# Designing a nanobody against a plasmid stabilization protein

Target, a plasmid stabilization protein: MNVIYLESLKKDLKKIKDKKLLKNLSAVFIKLEDVDDLLKISSVKKLSGHPDAYRIRIGDYRLGIYYNENKLSIARFTEINEVSIARFVKRNDIYKVFP

Starting nanobody, numbered sequentially along the chain: QLQLQESGPGLVKPSETLSLTCTVSGGSISSSVFYWGWIRQPPGKGLEWIGHIDSSGSANYNPSLENRVTISVDTSKNQFSLKLSSVTAADTAVYYCARSLPTSGDDGLLLVRGQGTLVTVSS

Co-folded model of the target and the binder:
């Protein structure tokens, strides 16, 4: 399908030094580029609170995506362990943190 | 399915310019996330990184080649290219185009590459 890589993803990827994780992530990108339906990816989960938001699990990380009408946008690649801290400090949508 | 395909002349005369094009299908080169690059393997030797470019046209080159190499991107054709000037027999190699991820402190992690094309420099 048509995959769009958002600028926010570039910033997330620059933090990662684990080459094995990057290889696994690239395999997921290739798979997403190959499939015609997001639901063919076994580790996909739809996120509540946004009609088009999904995530894909990759180890301790989550790949945050928007999927609408066969258009897929990859927004974030973040570690899950900071979610509760983000909920207390995030009152502002200026940076558009993925749900 | 993402594919990278090298094209260009397989035979180049000494002192001339080697020119290759990589055509990308099943994906877009306009993304700012990836680097689009060239590597080569001379006969009986290991892989040598030539350089890469992002979608904005910002390029980085192997210091040993930087005086002779230009990499360009054409997002409208979904293509990027290599020009290597003043070639000698030492530039005979299999040339690969590749997609890589930008990483801090790395020369690029090569994650997808083309099948390669042999370029021979000979009179």
């Amino acid at each position: 399908m048509n995959v769009i890589y958002l600028e926010s993803l570039k910033k997330d990827l620059k933090k990662i030094k684990d080459k094995k994780l990057l290889k696994n992530l690239s395999a997921v990108f290739i798979k997403l580029e190959d499939v015609d339906d997001l639901l063919k990816i076994s580790s996909v989960k739809k996120l509540s609170g946004h009609p088009d938001a999904y995530r894909i699990r990759i180890g301790d990380y989550r790949l945050g995506i928007y999927y609408n009408e066969n258009k897929l946008s990859i927004a974030r690649f973040t570690e899950i362990n900071e979610v509760s801290i983000a909920r207390f400090v995030k009152r502002n949508d200026i940076y558009k943190v993925f749900p | 399915q993402l594919q990278l395909q090298e094209s260009g002349p397989g035979l180049v005369k000494p002192s001339e310019t080697l020119s290759l094009t990589c055509t990308v299908s099943g994906g877009s080169i306009s993304s700012s996330v990836f680097y689009w690059g060239w590597i080569r393997q001379p006969p009986g030797k290991g892989l040598e990184w030539i350089g890469h470019i992002d979608s904005s046209g910002s390029a980085n080159y192997n210091p040993s080649l930087e005086n002779r190499v230009t990499i360009s991107v054409d997002t409208s054709k979904n293509q990027f290219s290599l020009k290597l000037s003043s070639v000698t027999a030492a530039d005979t190699a299999v040339y690969y185009c590749a997609r890589s991820l930008p990483t801090s402190g790395d020369d690029g992690l090569l994650l997808v590459r083309g099948q390669g094309t042999l370029v021979t420099v000979s009179s």

All structures and outcomes here are computed predictions, and no binding has been measured.

Variant 1. G26Y/F34M/R99Y is predicted to bind worse than the starting design, which remains the baseline. In CDR3, R99 forms a salt bridge with target E33, whereas tyrosine only grazes target Y5. In CDR1, methionine keeps F34's contact with target Y5 but misses F29, and the pose shifts. Either loss could matter, while position 26 makes no steady contact in either form.

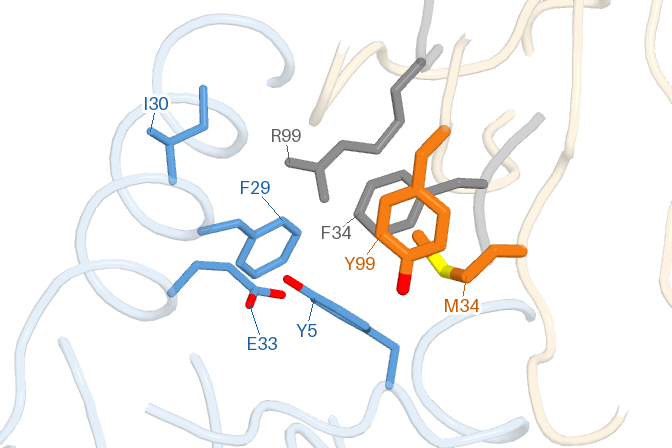
R99Y and F34M near target Y5, F29 and E33, with old side chains gray, new ones orange and target residues blue. Throughout, dashed lines are the polar contacts of just the one model drawn; the text goes by what most predictions agree on, which may be fewer bonds.

Variant 2. S31V/D106E/L111Q is predicted to be harmless but no improvement, so it is not kept. L111 in CDR3 lies against target K23 and S26, while glutamine hydrogen-bonds to S26 and touches I30. Positions 31 and 106 stay peripheral. Elsewhere, gains and losses may cancel: binder D54 gains a salt bridge to target K10, but binder S32 loses its hydrogen bond to target E7.

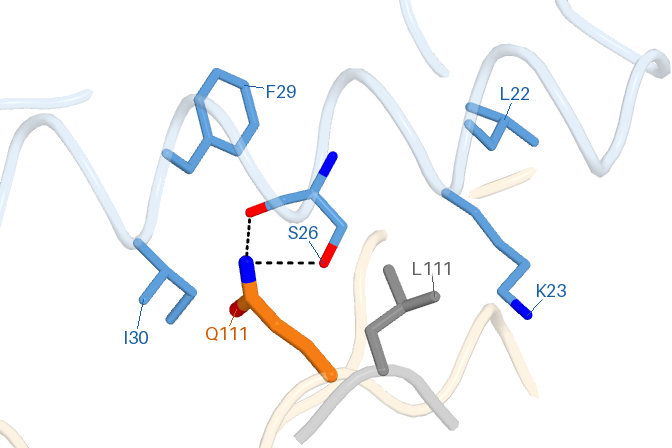
L111Q beside target K23, S26 and I30.

Variant 3. V33Y/R99Y/L109Y is expected to hurt badly, and the binder can no longer be placed with confidence. In the baseline, V33 nestles among target Y5, L9 and K10, and L109 covers target K19, L22 and K23. Tyrosine may be too bulky at either site, and it lacks R99's charge.

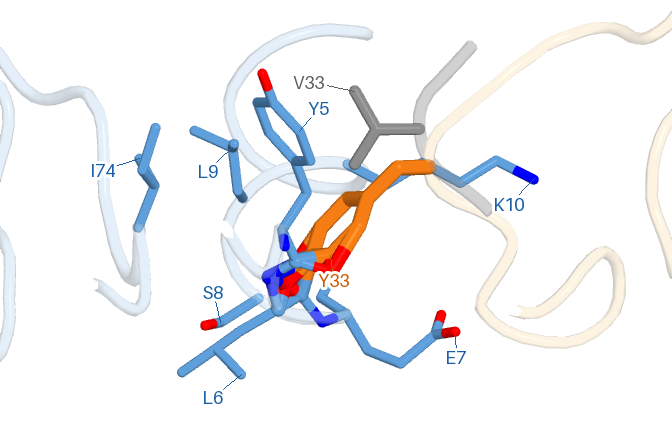
V33Y among target Y5, L9 and K10.

Variant 4. S32D/F34H/T103L is predicted to bind far worse, with no reliable pose. Aspartate may be repelled by target E7, the serine's hydrogen-bond partner, and histidine is a more polar neighbor for target Y5 and F29. T103 rests on target L22, and the effect of changing it cannot be separated out.

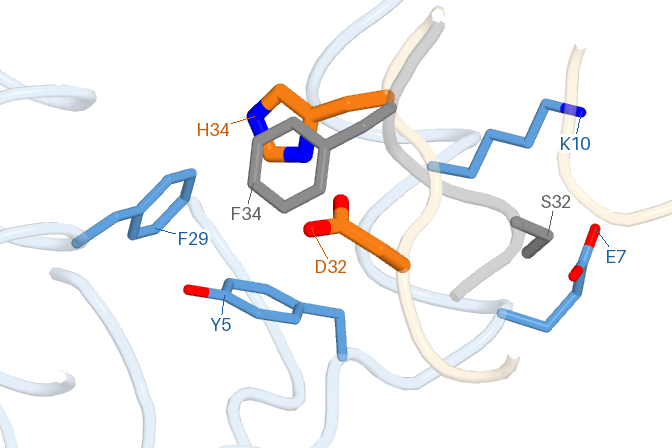
S32D and F34H overlaid on the baseline pose, near target Y5, E7 and F29.

Variant 5. V33T/F34W/L101I is predicted to be very harmful, and the binding mode becomes uncertain. These modest-looking mutations all alter hydrophobic contacts. Threonine adds a hydroxyl near target L9, tryptophan enlarges the ring facing target Y5, and isoleucine reshapes the side chain lying on target L22 and F29. The fit here may be tight.

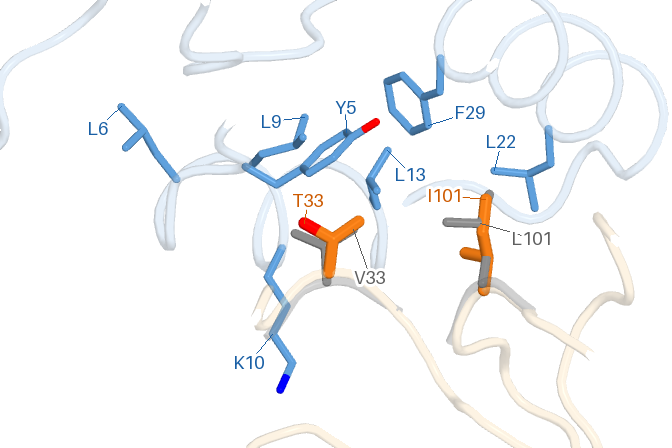
V33T and L101I overlaid on the baseline pose, near target L9, L22 and F29.

Variant 6. With S31D/F34Y/R99Y, predicted binding is much worse, and no dependable complex emerges. Plausible causes are removing the charge that pairs with target E33 and adding a hydroxyl beside target Y5 and F29. The original S31 only brushes target Y5.

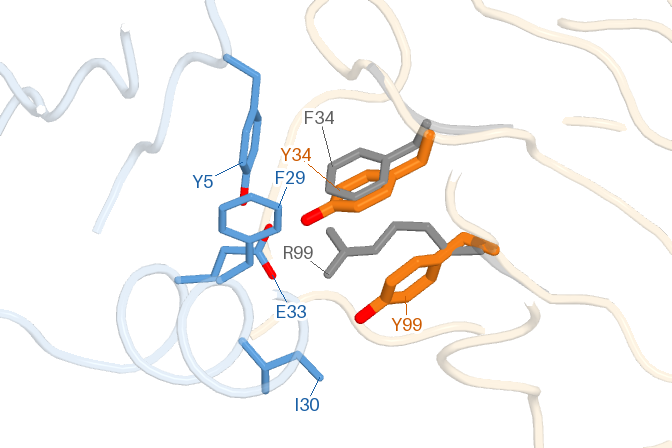
F34Y and R99Y overlaid on the baseline pose, near target Y5, F29 and E33.

Variant 7. S32Y/V33I/S104Q is expected to hurt. Y32 gives up serine's hydrogen bonds to target E7 and K10, and I33 loses target L9. The pose shifts and binder F34 leaves target F29, perhaps because CDR1 cannot accommodate the added bulk. Q104 gains a hydrogen bond to the backbone of target K14 and touches K17, apparently too little to compensate.

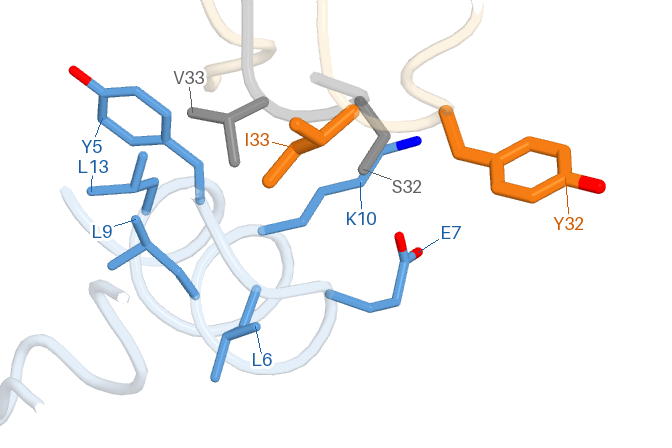
V33I and S32Y beside target Y5, E7, L9 and K10.

Variant 8. L101W/S104Q/L111W is predicted to bind worse. W101 keeps target F29 and trades L22 for L13 and L25. W111 loses leucine's contacts with target K23 and S26, and this time Q104 finds no steady partner. Larger hydrophobic side chains do not necessarily fit this helical surface better.

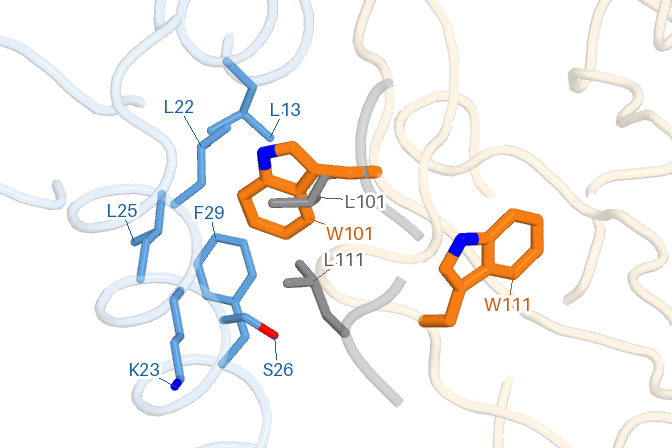
L101W and L111W near target L13, L22, S26 and F29.

Variant 9. S31W/V33A/R99G is expected to hurt severely, leaving no trustworthy pose. Alanine probably underfills valine's place among target Y5, L9 and K10, and glycine cannot pair with target E33. Tryptophan also adds bulk at the rim, so the blame may be shared.

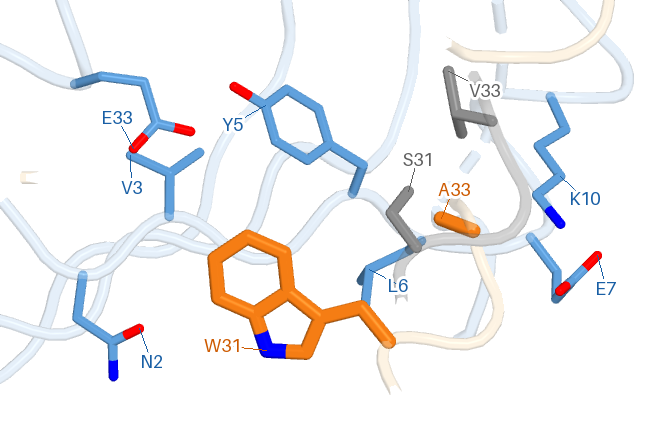
V33A and S31W near target Y5, E7 and K10.

Variant 10. S32V/P102L/G105D is predicted to bind far better and becomes the baseline. Neither P102 nor G105 has a steady partner, but L102 lies along target K10 and K14, and D105 forms a salt bridge with target K19. V32 exchanges hydrogen bonds for packing against target K10, and binder V33 now reaches target L13. Lysine offers both a hydrocarbon stem and a charged tip, and together these mutations appear to use both.

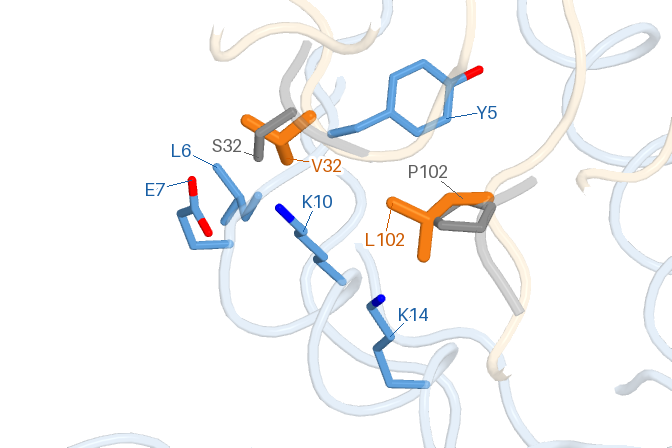
S32V and P102L beside target E7, K10 and K14.

Variant 11. S56R/L102I/L111I leaves predicted binding about unchanged and is not carried forward. I102 touches target K10 and K14 just as leucine does, while I111 loses leucine's contact with target S26. Position 56, in CDR2, has no steady partner as either serine or arginine.

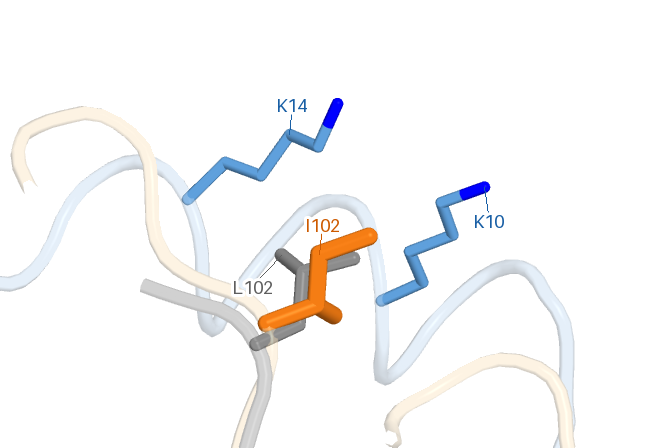
L102I beside target K10 and K14.

Variant 12. S31A/L102I/L111I is expected to help and becomes the baseline. A31 settles against target Y5, which serine only skims, and binder V32 joins it there. I102 keeps target K10 and K14, and I111 now meets target K23 and S26. The comparison with variant 11 points toward the small, nonpolar alanine, though that variant also carries S56R and seats I111 differently.

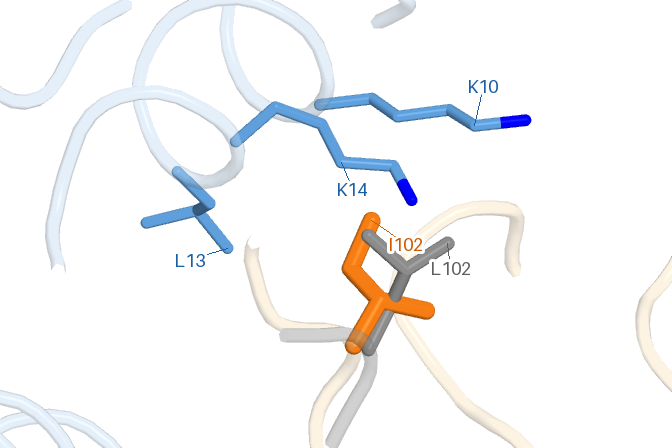
L102I beside target K10, L13 and K14.

Variant 13. L101F/D105I/V112I is predicted to be very harmful. F101 adds target L25 and S26 to leucine's contacts, and I112 stays on target I30, but I105 loses the salt bridge to target K19. Binder V32 and L109 also slip off target Y5 and L22, respectively. The missing charge, crowding by the ring, or both could be responsible.

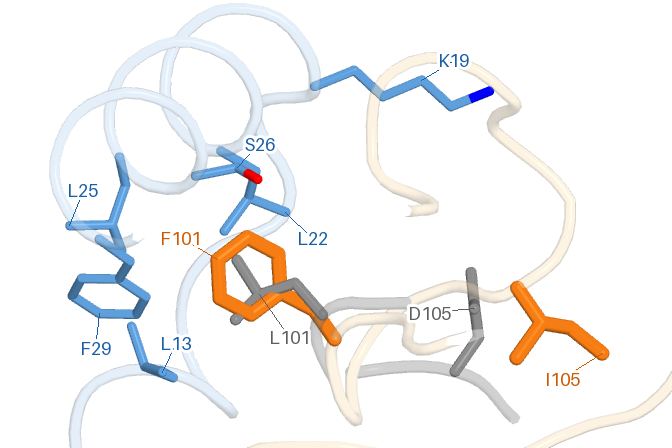
L101F and D105I near target K19, L22, L25 and F29.

Variant 14. For V33F/S104D/I111D, the prediction is much worse binding, with no clear placement of the binder. Phenylalanine probably overfills the site among target Y5, L9, K10 and L13. D111 replaces nonpolar packing on target K23 and S26 with a charge. Position 104 lies near target K14 and K17, but an acid there does not rescue the combination.

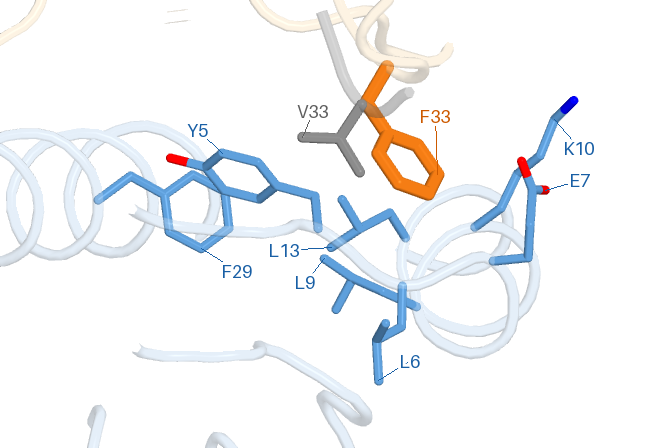
V33F among target Y5, L9, K10 and L13.

Variant 15. V33W/T103Q/I111H is expected to hurt greatly, and the pose is too uncertain to interpret. Position 33 again receives a ring where valine seems to fit snugly. The other mutations may disturb T103's backbone hydrogen bond with target K14 and I111's packing against target K23 and S26.

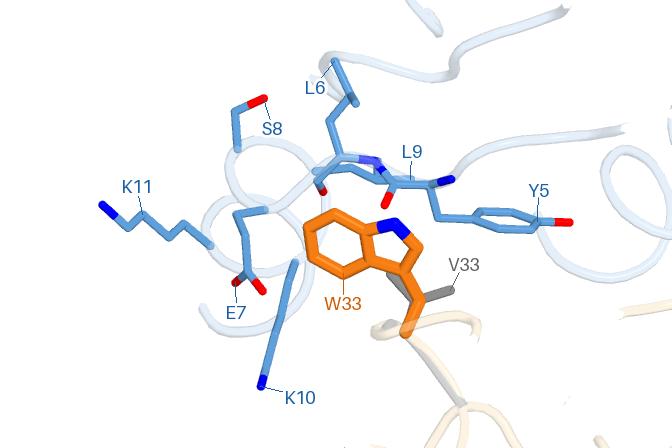
V33W overlaid on the baseline pose, near target Y5, L9 and K10.

Variant 16. A31V/V32N/F34N is predicted to bind far worse. V31 still touches target Y5, and N32 gains hydrogen bonds to target E7 and the Y5 backbone, though it leaves K10. N34 loses phenylalanine's contacts with target Y5 and F29. The new polar bonds seem a poor exchange for aromatic packing.

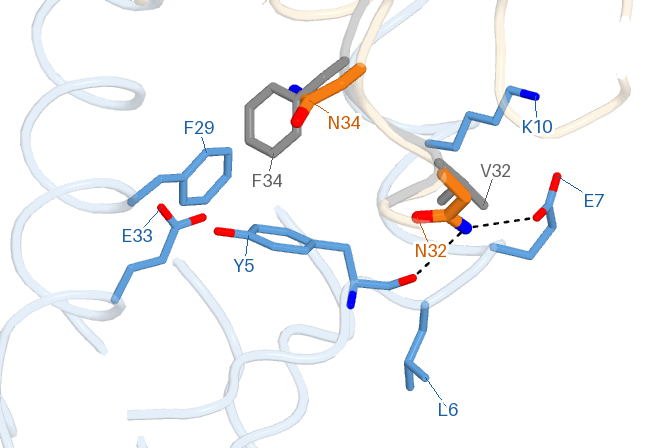
V32N and F34N near target Y5, E7 and F29.

Variant 17. V32S/I102L/I111L is predicted to be strongly harmful. S32 recovers its hydrogen bond to target E7 but leaves Y5, L102 loses target K14, and L111 loses target K23 and S26. Variant 10 does well with both leucines, which makes serine the likelier cause, although it is not tested alone.

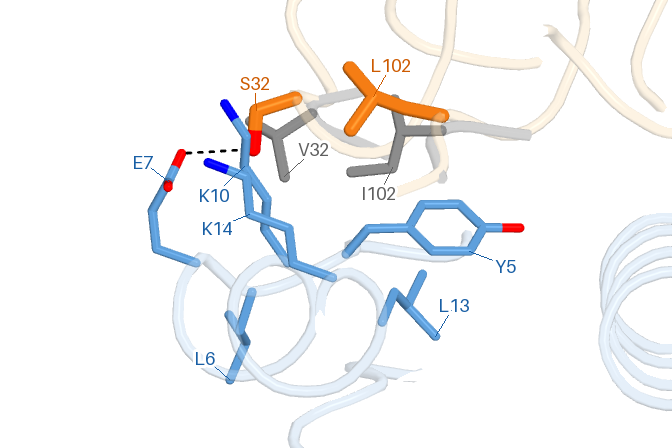
V32S and I102L beside target Y5, E7, K10 and K14.

Variant 18. A31S/D105G/I111L is expected to hurt. Glycine removes the salt bridge to target K19, S31 hardly reaches target Y5, and L111 keeps target S26 but not K23. Binder V32 and F34 also lose target Y5 and F29, respectively. This supports the baseline residues as a group.

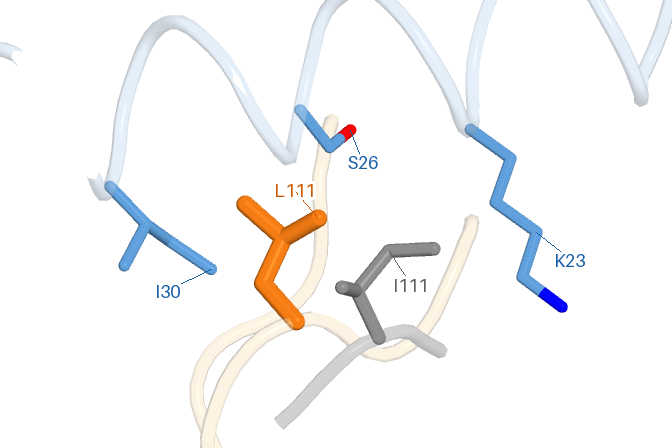
I111L beside target K23, S26 and I30.

Variant 19. V32L/R99H/T103L is predicted to bind much worse and yields no convincing complex. Histidine is shorter than arginine and mostly uncharged, so it is probably a poor partner for target E33. The leucines may also crowd position 32 against target Y5, E7 and K10, or position 103 against target L22.

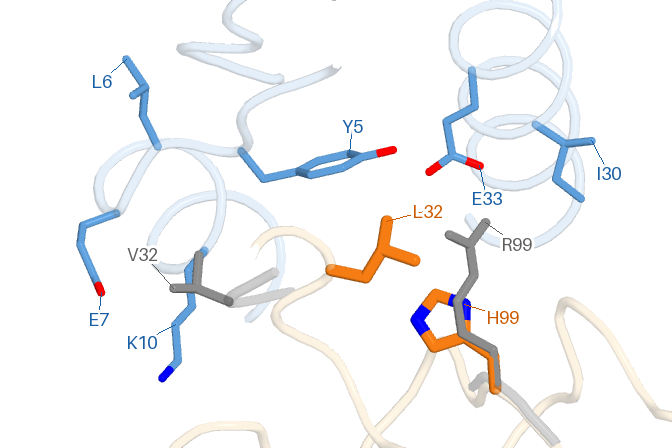
V32L and R99H overlaid on the baseline pose, near target Y5, K10 and E33.

The best design is variant 12, which carries S31A/S32V/P102I/G105D/L111I relative to the start. It is predicted to bind far better than the starting nanobody, with a confidently modelled interface.

Final sequence: QLQLQESGPGLVKPSETLSLTCTVSGGSISAVVFYWGWIRQPPGKGLEWIGHIDSSGSANYNPSLENRVTISVDTSKNQFSLKLSSVTAADTAVYYCARSLITSDDDGLLIVRGQGTLVTVSS

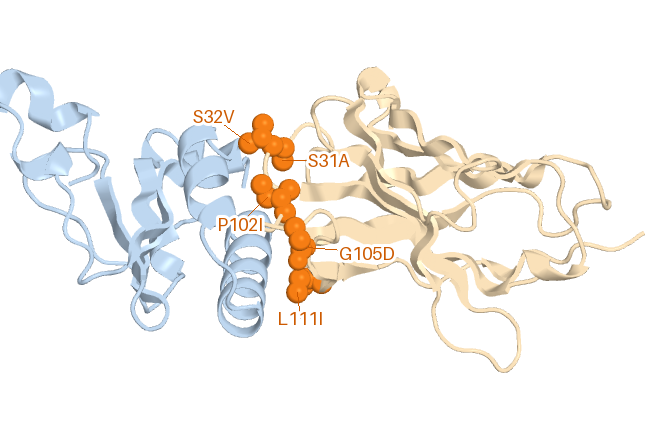
The final complex, with the target pale blue, the binder pale orange and side chains that differ from the start as orange spheres.

The predictions favor compact nonpolar residues in CDR1: A31, V32 and V33 around target Y5 and K10, with F34 spanning target Y5 and F29. In CDR3 they favor L101 against target L13, L22 and F29, and a branched aliphatic residue at 102 along target K10 and K14. Binder T103, L109, I111 and V112 extend the packing along the target helix from L22 to I30. Charge is favored where it has a definite partner, with binder R99 facing target E33 and binder D105 facing target K19.

The predictions argue against aromatic bulk at binder positions 33 and 101, against trading packing at 32 and 34 for polar side chains, and against removing either salt bridge. Every variant that changes V33, F34, R99 or L101 is predicted to bind worse. Those mutations always come in combinations, so their individual costs are inferred, but these are the residues to preserve first.